Target, a DUF4148 domain-containing protein from Paraburkholderia: MMHPQRVTAAMLLAAAGWSAGAWGQLHSADEAIQSAGRAAHFGSAVCGFTADQVAHYKAKLRASTPEANDFDYQWNYGWTQQERSLLQYQTLRTTNPQAYAERAKGDCNRLRFRIKNTRAAASGGGPETTKP

Starting binder, a nanobody (VHH): EVQLVESGGGVVQPGGSLRLSCAASGFTISEYPMYWYRQAAGIERELIASIYPNGFTPYADSVKGRFTISRDNSENTMYLQMNSLRAEDTGLYYCVKSNSPDGLLFLDDRVWGQGTLVTVSS

This is the structural model for those sequences.
């Protein structure tokens, strides 16, 4: 399936001889930035990420989303979105510290996996992909 | 009801290949993060590959270059192509679904398959 076009809007897919095969995601840069803001907040609050690590991740994400209209707005939106989940983690930490430790270990491992691959998102302007 | 059914495990010699499948039902596989984990005897489950809705596919260092995660949205199925298999790849392989679009919005709710056994031995 390489189509722009399935019937979708059209975003945008179009390398030269490539019919811009679509992954049916509207606003995919905005969603990716919001998701990264959520991830950064989780990393800071649960996984011990330092301000420098967060800033570095943010810079990498900005470099990989040059088409974004308002990067800082989308990042901060995602960062703020994460607050409710973090309250749930804090409650779990208080009520069942062992379950918290196990869940946080798994989630932080998945998050480190994700962040390690952010810089290698593109292999030539195609869809977001990651390299080790 | 969400279900994940793994298949494709078996016995293979070192250097061989296997392709695992995870047939999903009850949800659209491309809308959620999906993972492959493996568990060797006596060891904690290990995350080895992930695929996100936006196409990111990070891998554990132990499998990079040998394993490839992919999905076929028309079949609602995730795959793990395993090449250049080694004895240490032996274990029970699970597919796992997150219940949030980036795996971070909800405290719980991972769905696990039952696993498919991979044995690499000469």

The site was largely helical and rich in basic residues. The binder's CDR3 loop lay against target Arg38, Ala39 and Phe42 and reached across to Tyr89 and Arg103. Its framework, CDR1 and CDR2 covered the target stretch from Lys105 to Asn117, including Arg110 and Phe113. Numbering is sequential along each chain and follows no antibody scheme. All structures and binding outcomes here were computed, not measured.

## Step 1: Pro53Tyr and Phe106Glu

The Pro53Tyr and Phe106Glu variant was expected to bind more weakly than the starting design, which remained the incumbent. Binder Pro53 had made no stable contact, while Phe106 had grazed target residues including Gln88, Tyr89 and Arg103. The variant could not be placed reliably, leaving the cause unresolved.

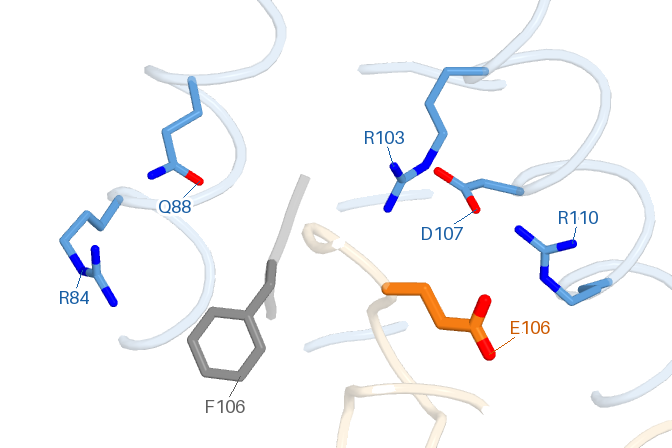
Phe106Glu overlaid on the earlier pose near target Gln88 and Arg103, with the old side chain gray, the new one orange and target residues blue. In every panel, a dashed line is a polar contact in that particular model; only those that persist from model to model count as bonds in the text.

## Step 2: Leu104Phe and Leu105Gly

When Leu104Phe and Leu105Gly were introduced into CDR3, predicted binding improved greatly, and both were carried forward. Leu104 had rested against target Ala39 and Phe42, with backbone hydrogen bonds to Gln82 and Ser85. Phenylalanine gave up those bonds but extended the packing to target Arg38 and Asp107. Binder position 105 traded packing against target Arg38 for a backbone hydrogen bond to Tyr89, and binder Gly103 gained one to target Arg110. The ring may have filled the site better while glycine let the loop adjust, but their contributions were not separated.

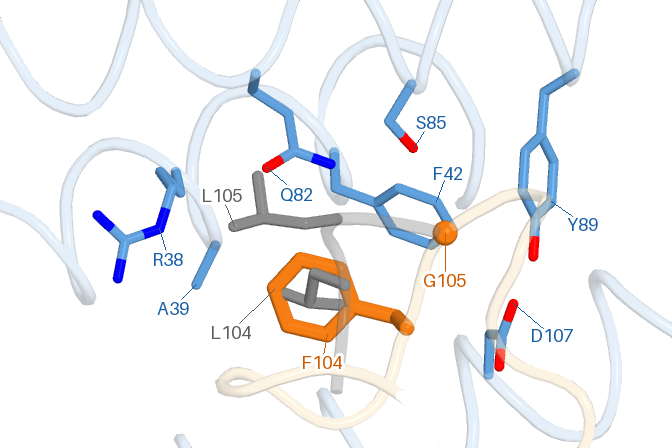
Leu104Phe and Leu105Gly with target Arg38, Ala39, Phe42, Tyr89 and Asp107.

## Step 3: Phe104Tyr

Checked in silico, Phe104Tyr looked like a large downgrade. Phenylalanine had sat among target Arg38, Ala39, Phe42 and Asp107, whereas tyrosine gave no dependable binding arrangement. The only addition was a hydroxyl, which suggested that the site lacked room for it or could not offset the cost of burying it.

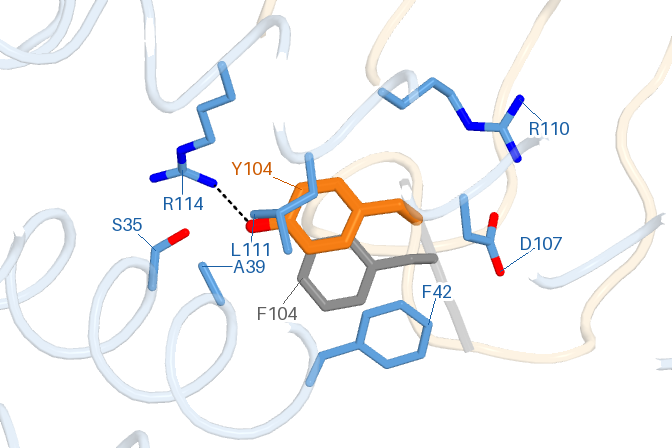
Phe104Tyr with target Ala39, Phe42, Asp107 and Leu111.

## Step 4: Pro53Trp and Pro58Glu

The variant carrying Pro53Trp and Pro58Glu in CDR2 was expected to bind far more weakly than the incumbent. Pro53 had only brushed target Leu26, but Pro58 had lain against target Phe113 and Asn117. The new pose was uncertain, so added bulk at 53 and a charge on a nonpolar contact at 58 both remained possible causes.

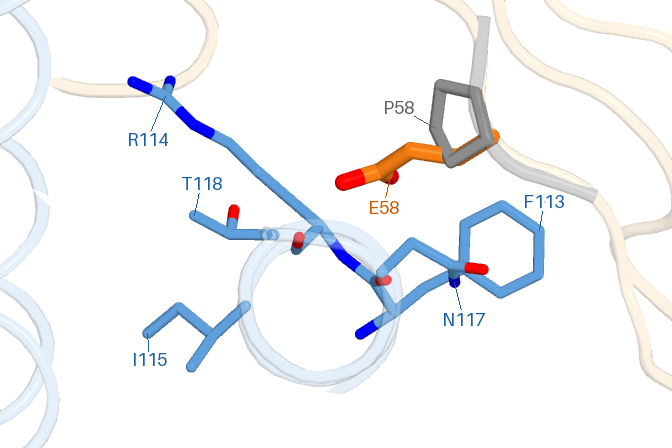
Pro58Glu overlaid on the earlier pose near target Phe113 and Asn117.

## Step 5: Asn54Pro and Phe104Asn

With Asn54Pro and Phe104Asn introduced, predicted binding declined sharply. Binder Asn54 had lightly touched target Leu26 and Ala32, and the variant had no trustworthy pose. A small polar asparagine probably could not replace the ring against target Ala39 and Phe42, although proline might also have distorted CDR2.

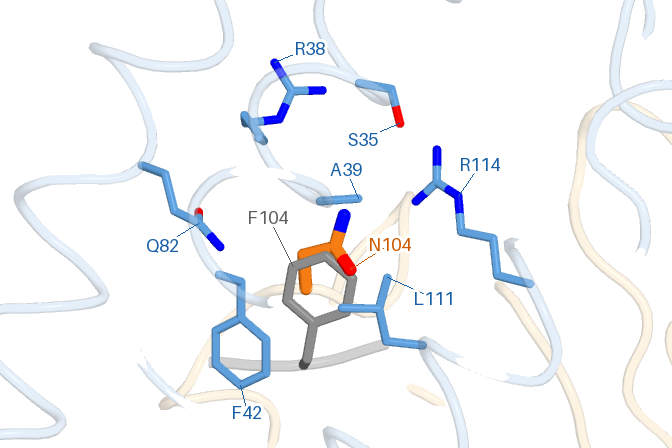
Phe104Asn with target Arg38, Ala39 and Phe42.

## Step 6: Phe104Val and Leu107Phe

In the calculations, Phe104Val with Leu107Phe was a downgrade. The pose shifted, and valine retained only target Phe42 among the former ring's partners. Binder Phe107 pressed against target Gln88, which leucine had merely grazed, but this apparently did not compensate for the lost packing.

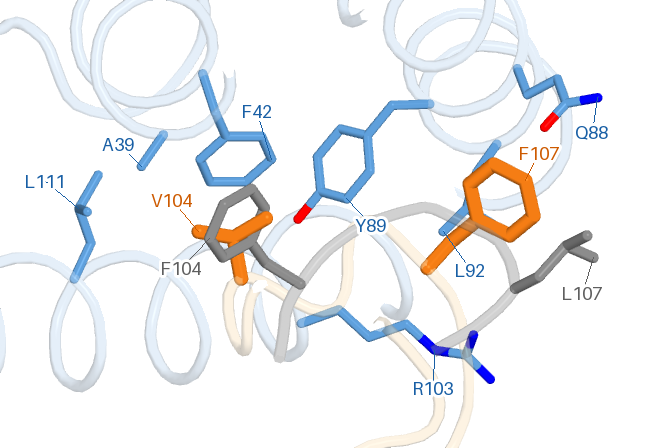
Phe104Val and Leu107Phe with target Ala39, Phe42, Gln88 and Tyr89.

## Step 7: Tyr52Met

The Tyr52Met variant was expected to bind about as tightly as the incumbent and was not retained. The CDR2 tyrosine had leaned on target Arg114, which methionine scarcely reached. That packing therefore seemed to contribute little.

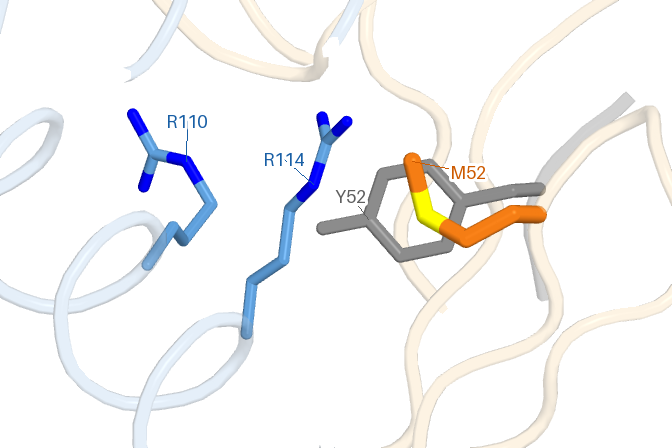
Tyr52Met with target Arg110 and Arg114.

## Step 8: Tyr59Phe

When Tyr59Phe was introduced, predicted binding held roughly steady, and the incumbent stayed. Both rings only skimmed target Phe113 and Asn117, suggesting that the hydroxyl at this CDR2 position was dispensable.

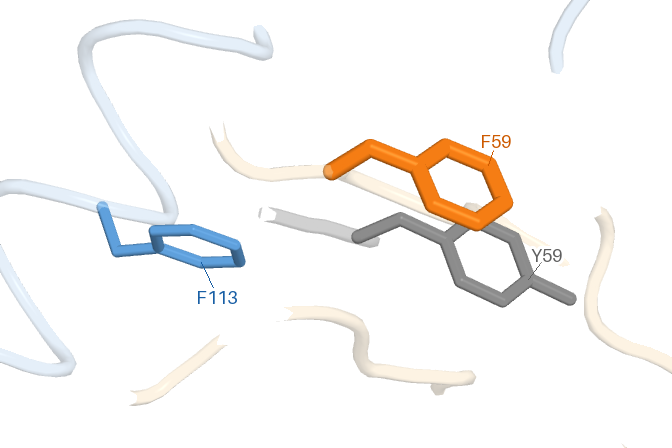
Tyr59Phe beside target Phe113.

## Step 9: Tyr35Ile and Asn54Glu

Modelled together, Tyr35Ile and Asn54Glu looked like a setback. Isoleucine lost the CDR1 tyrosine's packing against target Arg110, and position 54 exchanged faint contacts with target Leu26 and Ala32 for one with Ser28. Binder Phe104 lost target Arg38 while gaining Arg110 and Leu111, and binder Tyr52 lost its packing against target Arg114. Removal of the ring at 35 was a plausible cause, but it was not tested alone.

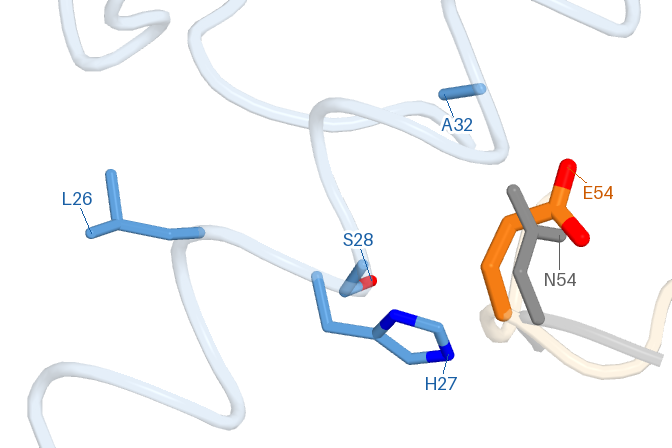
Asn54Glu with target Leu26, Ser28 and Ala32.

## Step 10: Tyr59Met and Pro101Leu

Weaker binding than the incumbent's was expected for Tyr59Met with Pro101Leu. Position 59 still grazed target Phe113 and Asn117, and neither residue at 101 made a lasting contact. The contacts did not explain the decline, though proline may have helped shape CDR3.

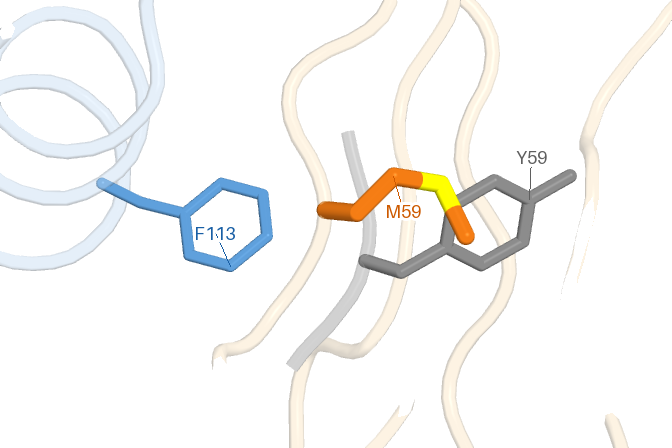
Tyr59Met beside target Phe113.

## Step 11: Phe56Tyr and Asp102Glu

Introducing Phe56Tyr and Asp102Glu reduced predicted binding. Binder Phe56 had rested on target Asn117 and Thr118, while tyrosine hydrogen-bonded to their backbones and stayed against Asn117. Binder Glu102 preserved aspartate's hydrogen bond to target Ser35 and salt bridge to Arg38. The pose shifted, so the larger side chains may have made their polar contacts at a cost to overall fit.

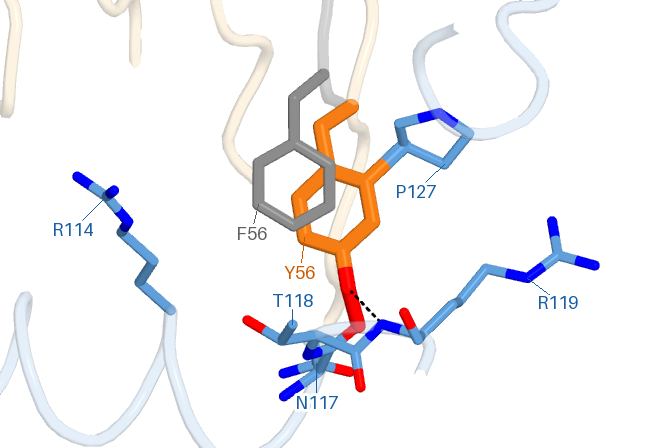
Phe56Tyr with target Arg114, Asn117 and Thr118.

## Step 12: Leu107Gly

In silico, Leu107Gly looked like an upgrade, and the variant became the incumbent. Leucine had only brushed target Gln88, and glycine only brushed target Arg103. Binder Phe56 gained packing against target Arg114, while binder Phe106 lost a backbone hydrogen bond to target Arg103. The benefit may have come from shedding a little-used side chain and allowing CDR3 more backbone conformations.

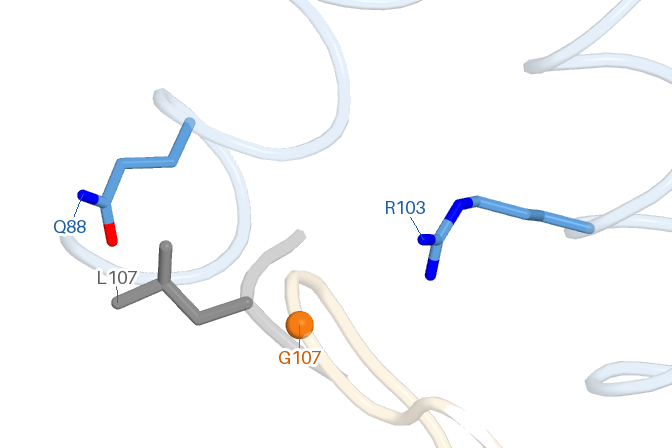
Leu107Gly with target Gln88 and Arg103.

## Step 13: Asp109Ser

The Asp109Ser variant was expected to bind about as well as the incumbent and was not kept. Serine lost the salt bridge to target Arg103, but the backbone of binder Gly105 bonded to that arginine instead. Binder Phe104 and Phe106 also gained packing against target Leu111 and Ser85, respectively, which may have offset the loss.

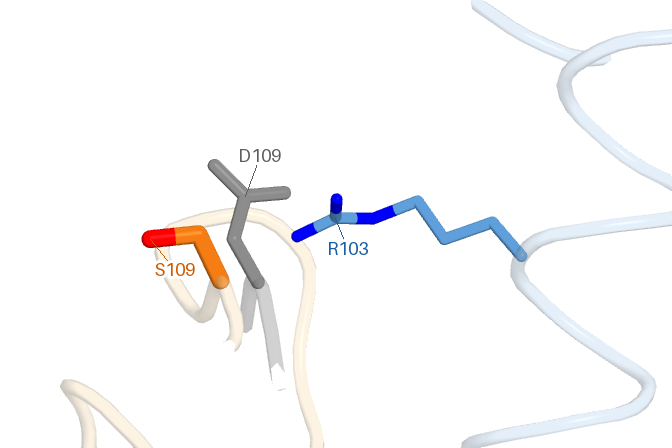
Asp109Ser beside target Arg103.

## Step 14: Tyr59Phe and Phe104Ala

When Tyr59Phe and Phe104Ala were introduced, modelled binding declined. Position 59 kept its faint contacts, whereas alanine retained packing only against target Ala39 and added a backbone hydrogen bond to Gln82. The binder shifted, losing hydrogen bonds from CDR3 to target Ser35 and Arg110. Because Tyr59Phe alone had been neutral in an earlier incumbent, the missing ring at 104 was the likelier cause.

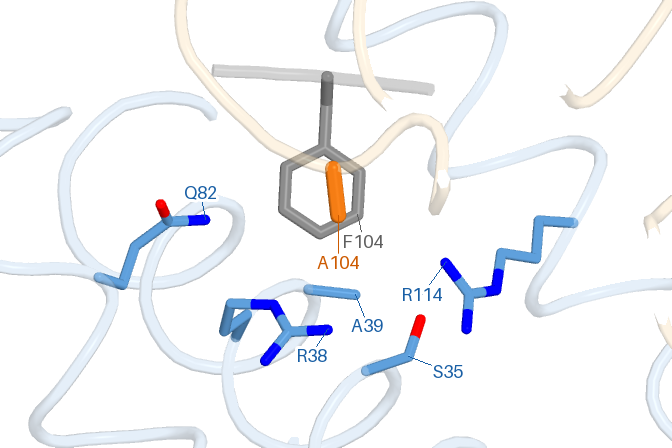
Phe104Ala near target Arg38, Ala39 and Gln82, with the old binder overlaid on the new pose.

## Step 15: Ser50Ala and Arg110Tyr

Computationally, Ser50Ala with Arg110Tyr was an upgrade, and both were carried forward. Position 50 grazed target Phe113 before and after. Binder Arg110 had formed a salt bridge with target Asp107 but lay against the target's own positively charged Arg110. Tyrosine kept that packing and hydrogen-bonded to both residues. Binder Gly103 lost its bond to target Arg110, while binder Asp108 no longer sat close to the like-charged target Asp107. Reduced repulsion was a plausible explanation, although a contribution from Ala50 could not be excluded.

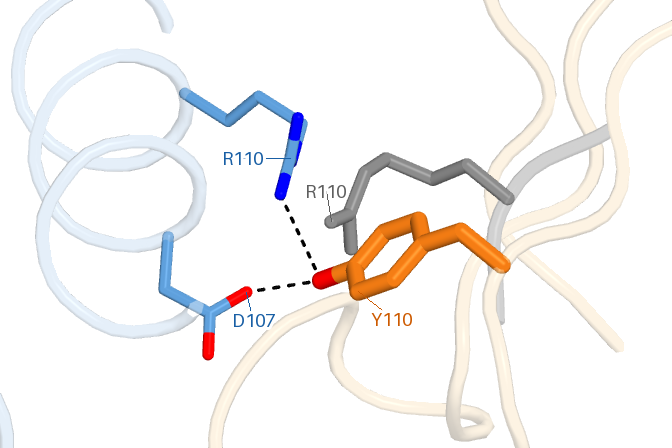
Binder Arg110Tyr with target Asp107 and Arg110.

## Step 16: Phe56Tyr and Gly103Gln

The Phe56Tyr and Gly103Gln variant was expected to bind far more weakly than the incumbent. Packing between position 56 and target Asn117 faded to a light touch, and glutamine added only glancing contacts with target Leu111 and Arg114. In the shifted pose, binder Phe104 lost target Arg38 and binder Gly105 lost a backbone hydrogen bond to target Asp107, despite new CDR3 contacts elsewhere. The loop may have needed glycine at 103, but Phe56Tyr could also have contributed.

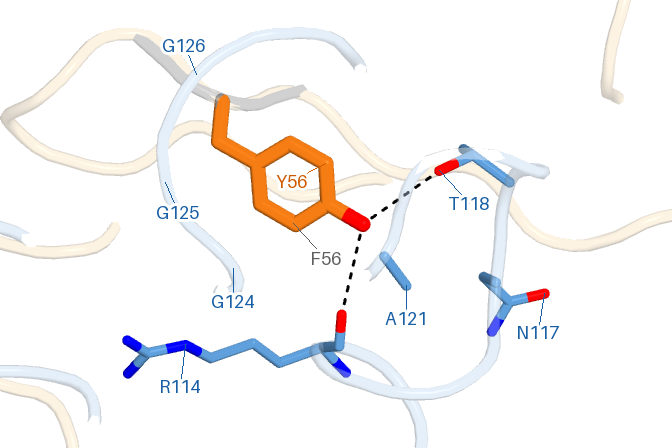
Phe56Tyr near target Arg114, Asn117 and Thr118, with the old binder overlaid on the new pose.

## Step 17: Phe104Leu and Tyr110Arg

When Phe104Leu and Tyr110Arg restored two starting residues, predicted binding declined. Leucine kept target Ala39, Asp107 and Leu111 but lost Arg38 and Phe42. Arginine regained the salt bridge to target Asp107, along with proximity to the positive target Arg103 and Arg110. Reduced packing and renewed repulsion could each have played a part.

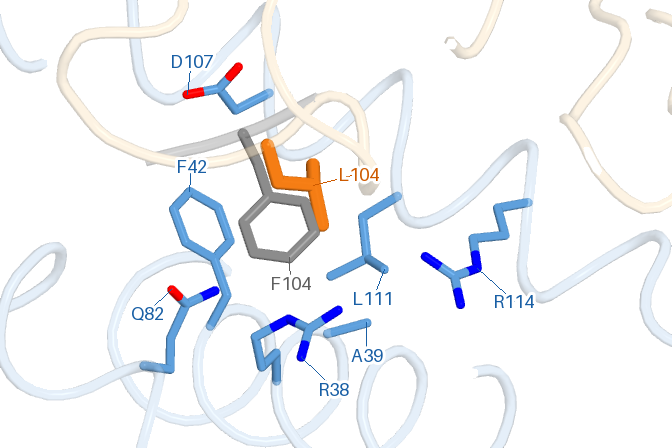
Phe104Leu with target Arg38, Ala39, Phe42, Asp107 and Leu111.

## Final design and target preferences

The best design came from step 15 and carried Ser50Ala, Leu104Phe, Leu105Gly, Leu107Gly and Arg110Tyr. It was predicted to bind far better than the starting nanobody, with moderate confidence in the modelled interface.

Final sequence: EVQLVESGGGVVQPGGSLRLSCAASGFTISEYPMYWYRQAAGIERELIAAIYPNGFTPYADSVKGRFTISRDNSENTMYLQMNSLRAEDTGLYYCVKSNSPDGFGFGDDYVWGQGTLVTVSS

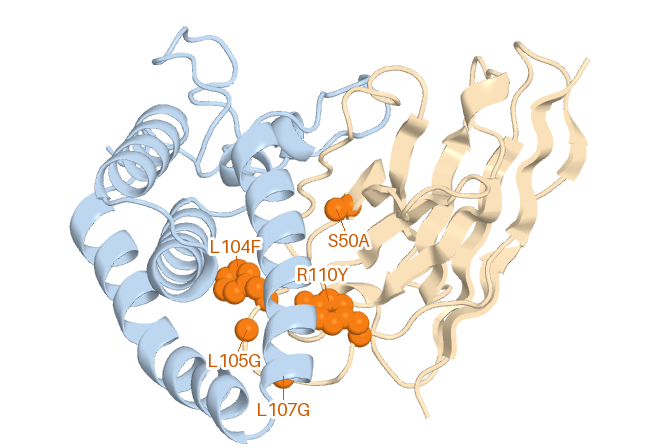
The final complex, with the target pale blue, the binder pale orange and side chains that differ from the start as orange spheres.

The predictions most clearly favored phenylalanine at binder position 104, against target Arg38, Ala39, Phe42, Asp107 and Leu111. Tyrosine fared far worse, and every variant with a smaller residue also lost ground, although each carried a second mutation. Nearby, the predictions favored glycine at 107 and, as part of paired changes, glycine at 105 and a neutral, hydrogen-bonding tyrosine at 110 facing target Asp107 and Arg110.

The rest of the modelled interface used aromatic and nonpolar side chains: binder Tyr35, Tyr37 and Leu47 around target Arg110, binder Phe56 and Pro58 along the target's Phe113 and Asn117 patch, and binder Phe106 against target Gln88 and Tyr89. Acidic binder residues Glu44, Asp61, Asp102 and Asp109 paired with target Lys105, Lys116, Arg38 and Arg103, respectively. Binder positions 52, 59 and 109 tolerated the single mutations tried.

Variants that included a new glutamate, a bulky residue at 53, tyrosine at 56, leucine at 101 or glutamine at 103 were disfavored, though none of these changes was tested alone. Overall, the predictions favored a plain aromatic ring at 104 within a glycine-rich CDR3, with no positive charge at binder position 110 to face the target's arginines.